Researcher: The target is Gp10, from an unclassified Caudoviricetes virus, possibly just one domain of it: MMAVIRTRDGELRNLYDVRPNAYNWGEQLELVYSLLDEALAGASVGGIWRNKNPTPIVSLKYPYTTFEVESSKEDNEHGLMVYVDIEFFDRGLTSGGIDKLADLVNNELDHKRHLYDKYYVRTELEHDRDIPDETDRELLRRSVAMTFYIERRES

The starting design is a 94-residue minibinder: HIERYEYHWEVDDRDADVEVERDGDELFIIIEYDGVIFEIYAYLDGDEIVLDVEASNDDDEYVIDIIRKIRFNLFQLLQLFGFPPSAPILIELQ

A model of the two together, with the target as the first chain:
């Protein structure tokens, strides 16, 4: 995502062009989102949403993906460990749709290294599980937990 | 008729109140967060998303810092209302 702010004085600031040694929460969320979006390659038709899909029920498209992020509190050696809980939702008779999404994420992110802007990112699968359908037998859910090790390059 | 939506965000352990008014392909968004009120007019100009932003605080550095905190929630809001997620975004402080 590319974003630029024009100040009231007409100066241009890059919203992603932060200090080389700084981390911020919004940038971490966008990094996680971007790597998930690339891995899913358009297969998550209902979108990729932080925490909950805000789409009204009548307009929901399936499958869709949510993620929750908990960042590391330790940023003192040029790196962060970010735990990401990813959940896939689909409707239908079989789990084939959510299994495909999980496969895409696992294949592209498990034990992988990435460059994202000025960051070096290593991604690892922690666990993958089906979520039992206890209340809505047509709703199919699968959870994937990953760790993102995020490190900026010193210049 | 005008469509109106309300959302509540939690950003950096603080609540944000969000109102959206949709007029065709354009949005008027009001966000109250951390003591600042943002009035945002959002539209597509060619391939670019333009956000015309009026903020209740006149310190541009402070306003920019707040925008950086809420930017992901704001961008997901735009995606929810059909703005293309790959489009570049220009934020104009008024």
């Amino acid at each position: 995502m590319m974003a630029v702010i024009r100040t009231r004085d007409g100066e241009l600031r890059n919203l992603y062009d932060v200090r080389p040694n700084a981390y911020n929460w919004g940038e971490q969320l966008e990094l996680v989102y971007s790597l998930l979006d690339e891995a899913l390659a358009g297969a998550s038709v209902g979108g990729i949403w932080r925490n909950k899909n805000p789409t009204p029920i009548v307009s929901l498209k399936y499958p869709y993906t949510t993620f929750e992020v908990e960042s590391s509190k330790e940023d003192n050696e040029h790196g962060l460990m970010v735990y990401v809980d990813i959940e896939f939702f689909d409707r239908g008779l079989t789990s084939g749709g959510i299994d495909k999404l999980a496969d895409l994420v696992n294949n592209e992110l498990d034990h992988k290294r990435h460059l994202y802007d000025k960051y070096y990112v290593r991604t690892e699968l922690e666990h993958d599980r089906d979520i039992p359908d206890e209340t809505d037998r047509e709703l199919l859910r699968r959870s994937v937990a990953m760790t993102f090790y995020i490190e900026r390059r010193e210049s | 008729h005008i469509e109106r939506y309300e959302y509540h965000w939690e950003v950096d352990d603080r609540d944000a109140d969000v109102e959206v008014e949709r007029d065709g392909d354009e949005l008027f968004i009001i966000i109250e967060y951390d003591g600042v009120i943002f009035e945002i007019y959002a539209y597509l100009d060619g391939d670019e998303i333009v956000l015309d932003v009026e903020a209740s605080n006149d310190d541009d550095e402070y306003v920019i810092d707040i925008i950086r905190k809420i930017r992901f929630n704001l961008f997901q809001l735009l995606q929810l209302f059909g703005f293309p997620p790959s489009a570049p975004i220009l934020i104009e402080l008024q």

Where do they meet?

Modeller: The structures and outcomes here are all computed predictions about the interface, not measurements. The binder's last strand pairs with the target's M2, V4 and R6 through backbone hydrogen bonds. The binder's helix lies across target residues I5, L15, L29, E30, Y33 and W49, while its D60 and E61 form salt bridges with the target's R8 and R13. Each variant is compared with the template, the best design so far.

Researcher: Take L to Y at position 80, where the helix leucine rests on the target's W49, P54 and T55. How does that change affinity?

Modeller: It probably leaves predicted affinity unchanged, so the template stays. Tyrosine keeps only the W49 contact; the larger ring apparently fits without adding anything.

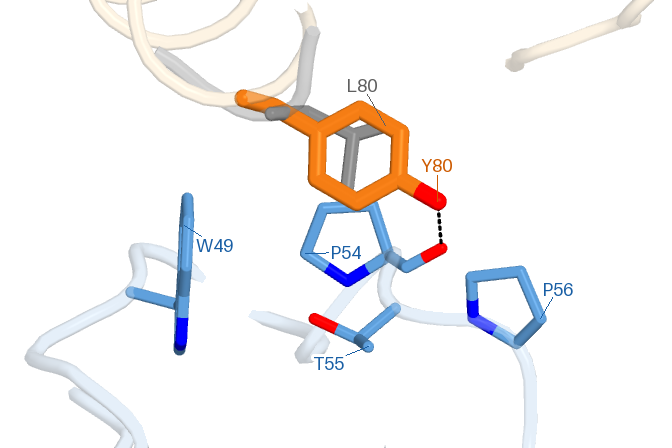
L to Y at position 80 beside target W49, P54, T55 and P56, with the old side chain gray, the new one orange and target residues blue. Each close-up shows one of several predicted models, with close polar atoms joined by dashes; the description keeps to bonds found in a majority of the models.

Researcher: Consider H to E at position 8, L to I at 74 and Q to H at 79. Only Q79 has steady contacts, hydrogen-bonding to the target's Y33 and touching its W49. What is the consequence?

Modeller: Essentially none for predicted binding, and the template stands. The binder's E8 and I74 make no steady contact, and H79 keeps W49 but loses the hydrogen bond, which seems dispensable here.

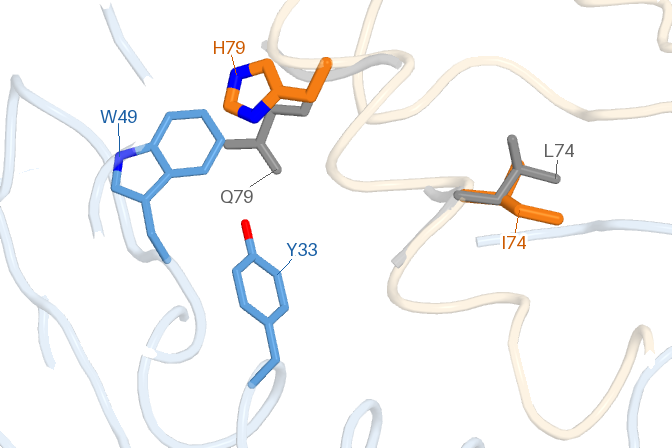
Q to H at position 79 and L to I at 74, with target Y33 and W49.

Researcher: Rate E to W at position 61, R to Q at 71 and L to F at 90. E61 pairs with the target's R13, R71 lies against its L15, Y16 and E27 and salt-bridges to E30, and L90 touches its V4.

Modeller: Harmful, most likely, and not kept. The prediction no longer places the binder reliably. Removing charge pairs while adding bulky rings may be too much, but the mutations can't be judged separately.

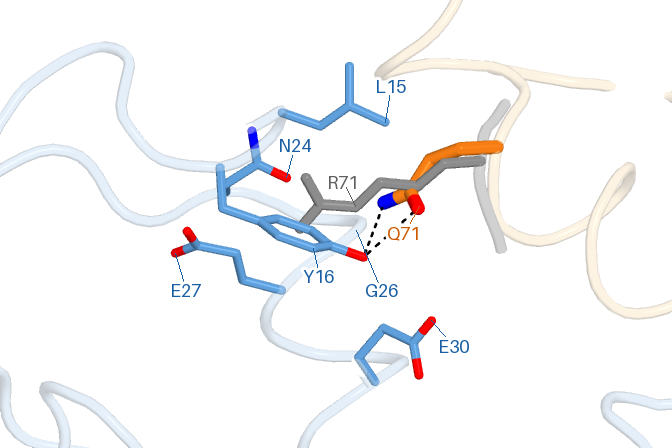
R to Q at position 71, with target L15, Y16, E27 and E30 among its neighbours.

Researcher: Now I to Q at position 67, R to K at 71 and Q to E at 76. I67 touches the target's I5, R71 pairs with its E30, and Q76 rests on its W49 and hydrogen-bonds to the backbone of I48 and R50. Does this strengthen binding?

Modeller: No, modelled binding stays about the same, as does the template. Q67 still touches the target's I5, and K71 keeps L15 and Y16 without the salt bridge. E76 has no steady contact. The contacts don't explain why these losses cost so little.

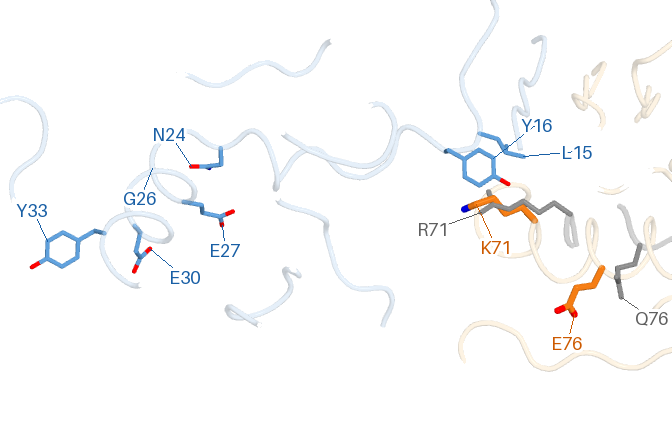
R to K at position 71 and Q to E at 76, with target residues including L15, Y16, E30 and Y33.

Researcher: Combine R to K at position 71 with D to Y at 58 and L to Q at 93. D58, in a loop, only grazes the target's R8; L93 sits against its I5 and T7 and pairs with the R6 backbone. Enhancing, neutral or detrimental?

Modeller: Detrimental in the prediction, with no dependable binding arrangement, so it is dropped. Lysine at 71 is tolerated in the previous variant, which suggests the other mutations, or the combination, are responsible.

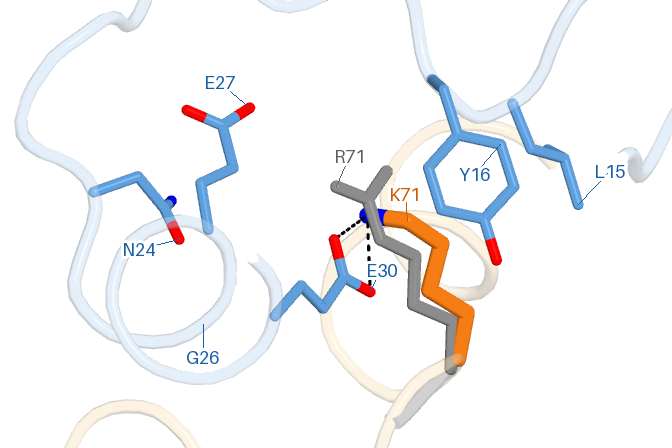
R to K at position 71, near target L15, Y16, E27 and E30.

Researcher: Should D to I at position 58, alone, be avoided? That replaces the same aspartate at the fringe of the target's R8.

Modeller: Not necessarily; it is predicted to be neutral and isn't carried forward. The binder's I58 gains a backbone hydrogen bond to R8 while its N57 loses one, which looks like an even trade.

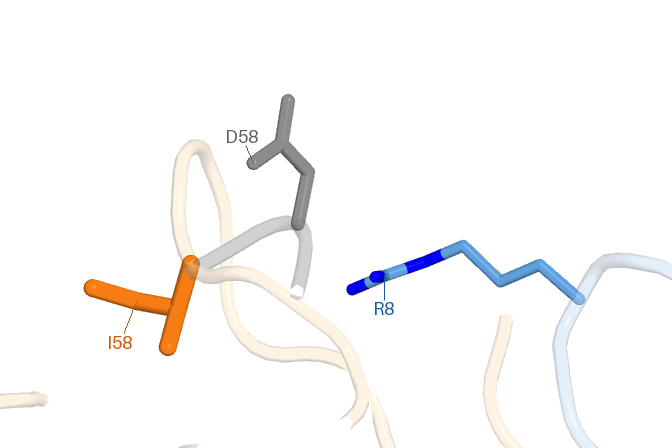
D to I at position 58, beside target R8.

Researcher: How does R to F at position 71 change affinity? The arginine spans the target's L15, Y16, E27 and E30.

Modeller: It probably raises predicted affinity, and this variant becomes the template. The ring settles against the target's M1, A3 and L15, and the binder's R68 and I91 gain contacts with the target's Y16 and L15 respectively. Covering that nonpolar patch is plausibly worth more than the salt bridge to E30, since water competes for exposed charges.

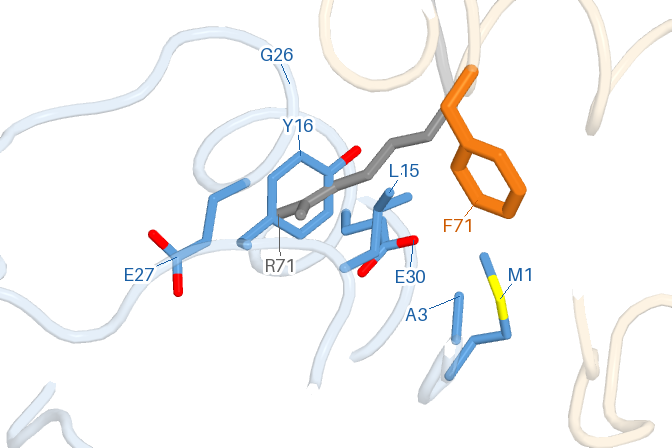
R to F at position 71, with target residues including M1, A3, L15 and E30.

Researcher: What follows from E to Q at position 92, where the strand glutamate lies along the target's R6 and forms a salt bridge with it?

Modeller: Computed binding is about unchanged, so the template remains. Glutamine hydrogen-bonds to R6 instead, suggesting the charge isn't required.

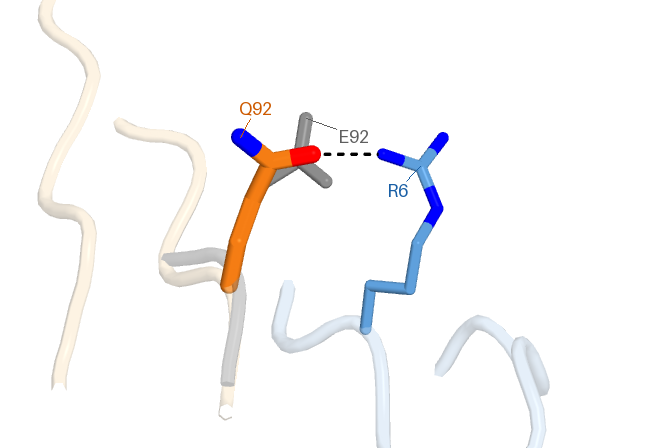
E to Q at position 92, beside target R6.

Researcher: Rate F to N at position 72, Q to W at 76 and Q to E at 79. F72 nestles among the target's L29, E30, Y33, R50 and F67. Both glutamines touch its W49 and make hydrogen bonds nearby.

Modeller: Most likely harmful to predicted binding, and not adopted. The binder shifts: N72 and E79 have no steady partners, and W76 meets the target's Y119 and R152. Emptying the phenylalanine's pocket could contribute, though this variant doesn't isolate that.

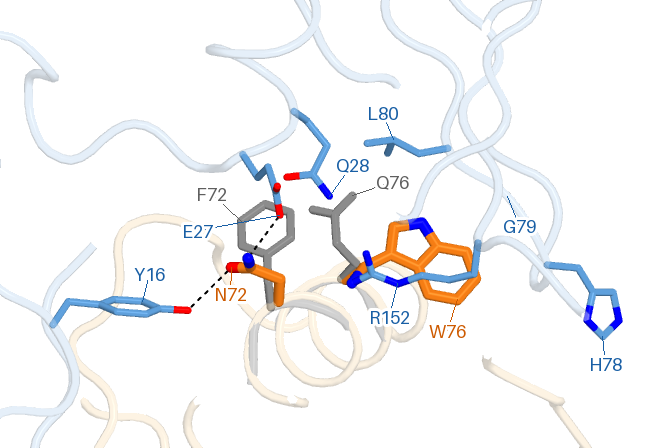
F to N at position 72 and Q to W at 76, with the old binder laid onto the new pose near target Y16, E27, Q28 and R152.

Researcher: Take R to F at position 68, Q to P at 76 and E to F at 92. R68 contacts the target's L15 and Y16 and pairs with its D17, Q76 bonds to its R50 backbone, and E92 pairs with its R6. Does binding strengthen?

Modeller: No, predicted binding gets far weaker, with no convincing placement, and the template holds. Proline lacks the backbone NH that a helix relies on, so distortion is plausible, but the salt bridges also go.

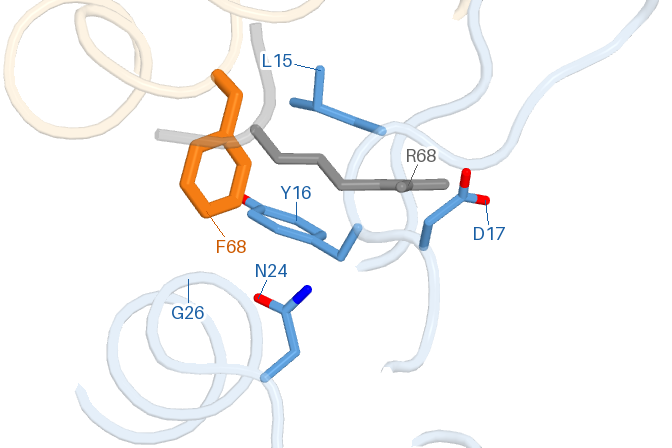
R to F at position 68, near target L15, Y16 and D17.

Researcher: Classify F to Y at position 72, in the pocket formed by the target's L29, E30, Y33, R50 and F67.

Modeller: Detrimental, as modelled, so phenylalanine stays. Tyrosine retains only L29 and R50. Its hydroxyl may be hard to accommodate in a snug, largely nonpolar space.

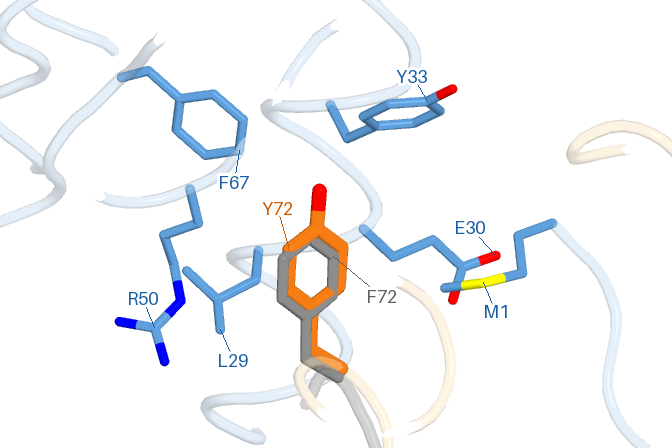
F to Y at position 72, among target L29, E30, Y33, R50 and F67.

Researcher: Should A to S at position 55, Q to R at 79 and L to R at 93 be avoided? A55's backbone bonds to the target's R8, Q79 contacts its Y33, I48 and W49, and L93 lies on its I5 and T7.

Modeller: No, together they greatly boost predicted binding and give the new template. S55 has no steady contact, R79 leans on the target's Y33, and R93 keeps the strand pairing despite sitting near the like-charged target R8. The binder's Y7 now reaches the target's W49 and P54, and its H8 pairs with the P54 backbone. That added surface may explain the gain, even though some R8 contacts are lost, but no single mutation can be credited.

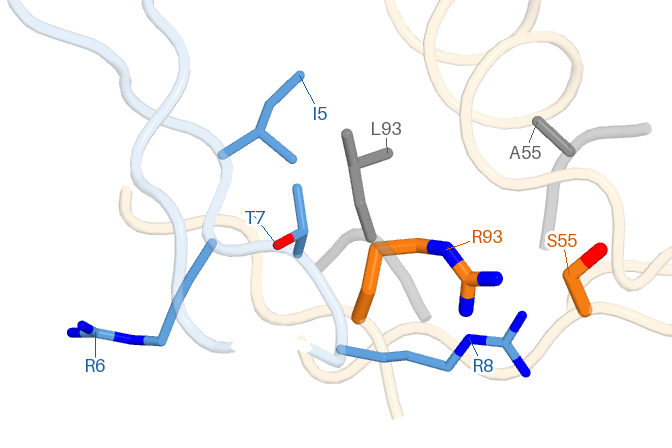
L to R at position 93 and A to S at 55, with target I5, R6, T7 and R8.

Researcher: How does F to L at position 72 affect affinity, with the ring still among the target's L29, E30, Y33, R50 and F67?

Modeller: It probably lowers computed affinity and isn't kept. Leucine reaches L29, Y33 and R50 but misses E30 and F67. Taken with the tyrosine result, this suggests the pocket selects for shape as well as nonpolar character.

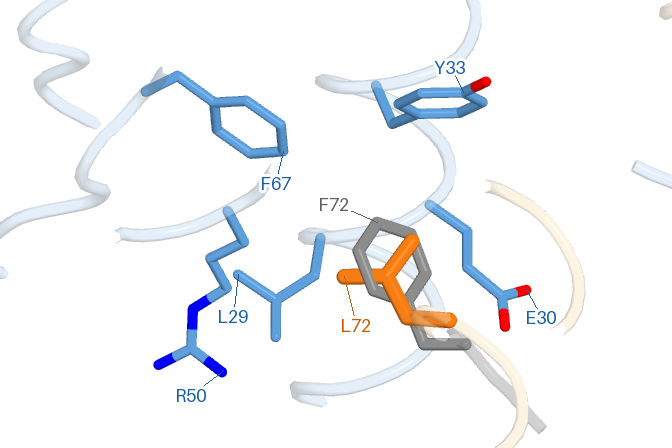
F to L at position 72, among target L29, E30, Y33, R50 and F67.

Researcher: Consider E to L at position 61, I to G at 89 and R to G at 93. E61 pairs with the target's R13, while I89 and R93 make backbone bonds to its M2, V4 and R6. What is the consequence?

Modeller: Predicted binding becomes much weaker, so the template stays. The binder sits differently: L61 and G93 lack steady contacts, and G89 just brushes the target's Y116. Flexible glycines may undo the strand pairing, though the lost salt bridge could matter too.

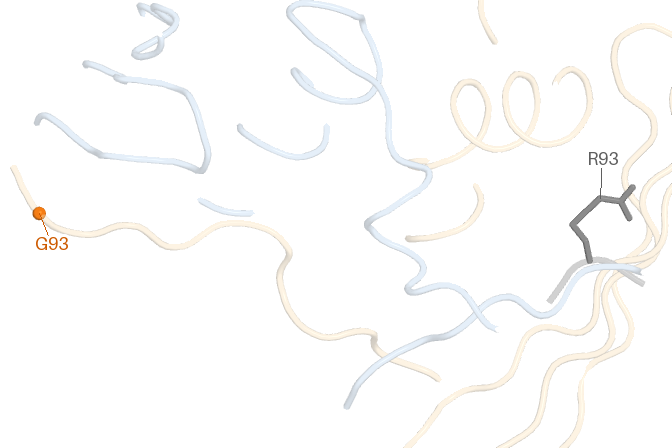
R to G at position 93, with the old binder laid onto the new pose and no target residue close enough to draw.

Researcher: Rate F to Y at position 75, E to H at 92 and R to L at 93. F75 rests on the target's E30 and Y33, E92 pairs with its R6, and R93 touches its T7 and R8.

Modeller: Beneficial in the prediction, most likely, and all are carried forward. Y75 keeps its contacts and adds a hydrogen bond to the target's S34. H92 lies against the target's R6, and the restored L93 covers I5, R6 and T7. The binder's N57 and D60 regain hydrogen bonds to the target's R8. The added bond and relief from charge repulsion may both help, but their shares are unknown.

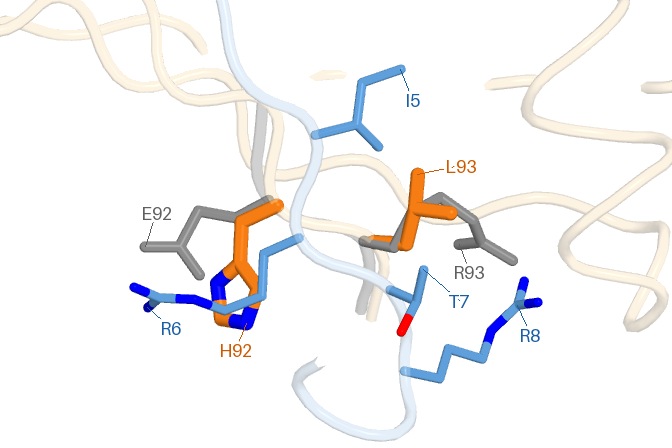
R to L at position 93 and E to H at 92, with target I5, R6, T7 and R8.

Researcher: Which design is best overall?

Modeller: That variant, which has a confidently modelled interface and is predicted to bind far better than the start. Its new residues are S55, F71, Y75, R79 and H92: HIERYEYHWEVDDRDADVEVERDGDELFIIIEYDGVIFEIYAYLDGDEIVLDVESSNDDDEYVIDIIRKIFFNLYQLLRLFGFPPSAPILIHLQ

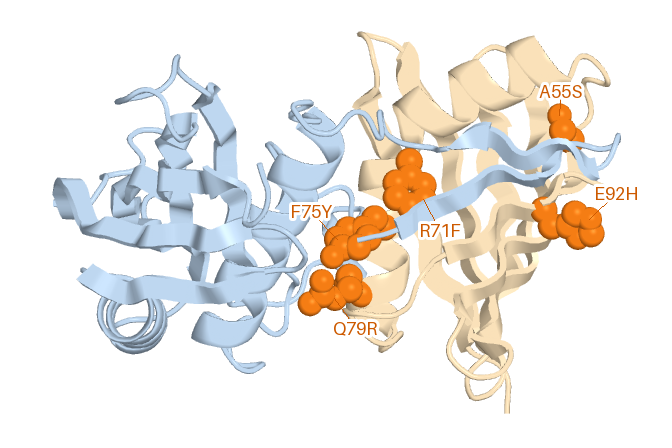
The final complex, target pale blue and binder pale orange, with side chains that differ from the start as orange spheres.

Researcher: So what does this target want from a binder?

Modeller: The predictions favor an intact strand at binder positions 89 to 93, paired with the target's M2, V4 and R6, with isoleucines at 89 and 91 and leucine at 93. On the helix, they favor phenylalanine at 71 against the target's L15 and at 72 in the pocket by L29 and F67. These are the clearest preferences, because single mutations support them.

Less certainly, they favor tyrosine at 75 for the target's S34, arginine at 79 for its D37, acids at 60 and 61 for its R8 and R13, and a first strand that reaches its W49 and P54. Binder positions 58, 80 and 92 tolerate some change. Avoid tyrosine or leucine at 72, and be wary of helix proline and strand glycine, which appear only in combinations predicted to bind far more weakly.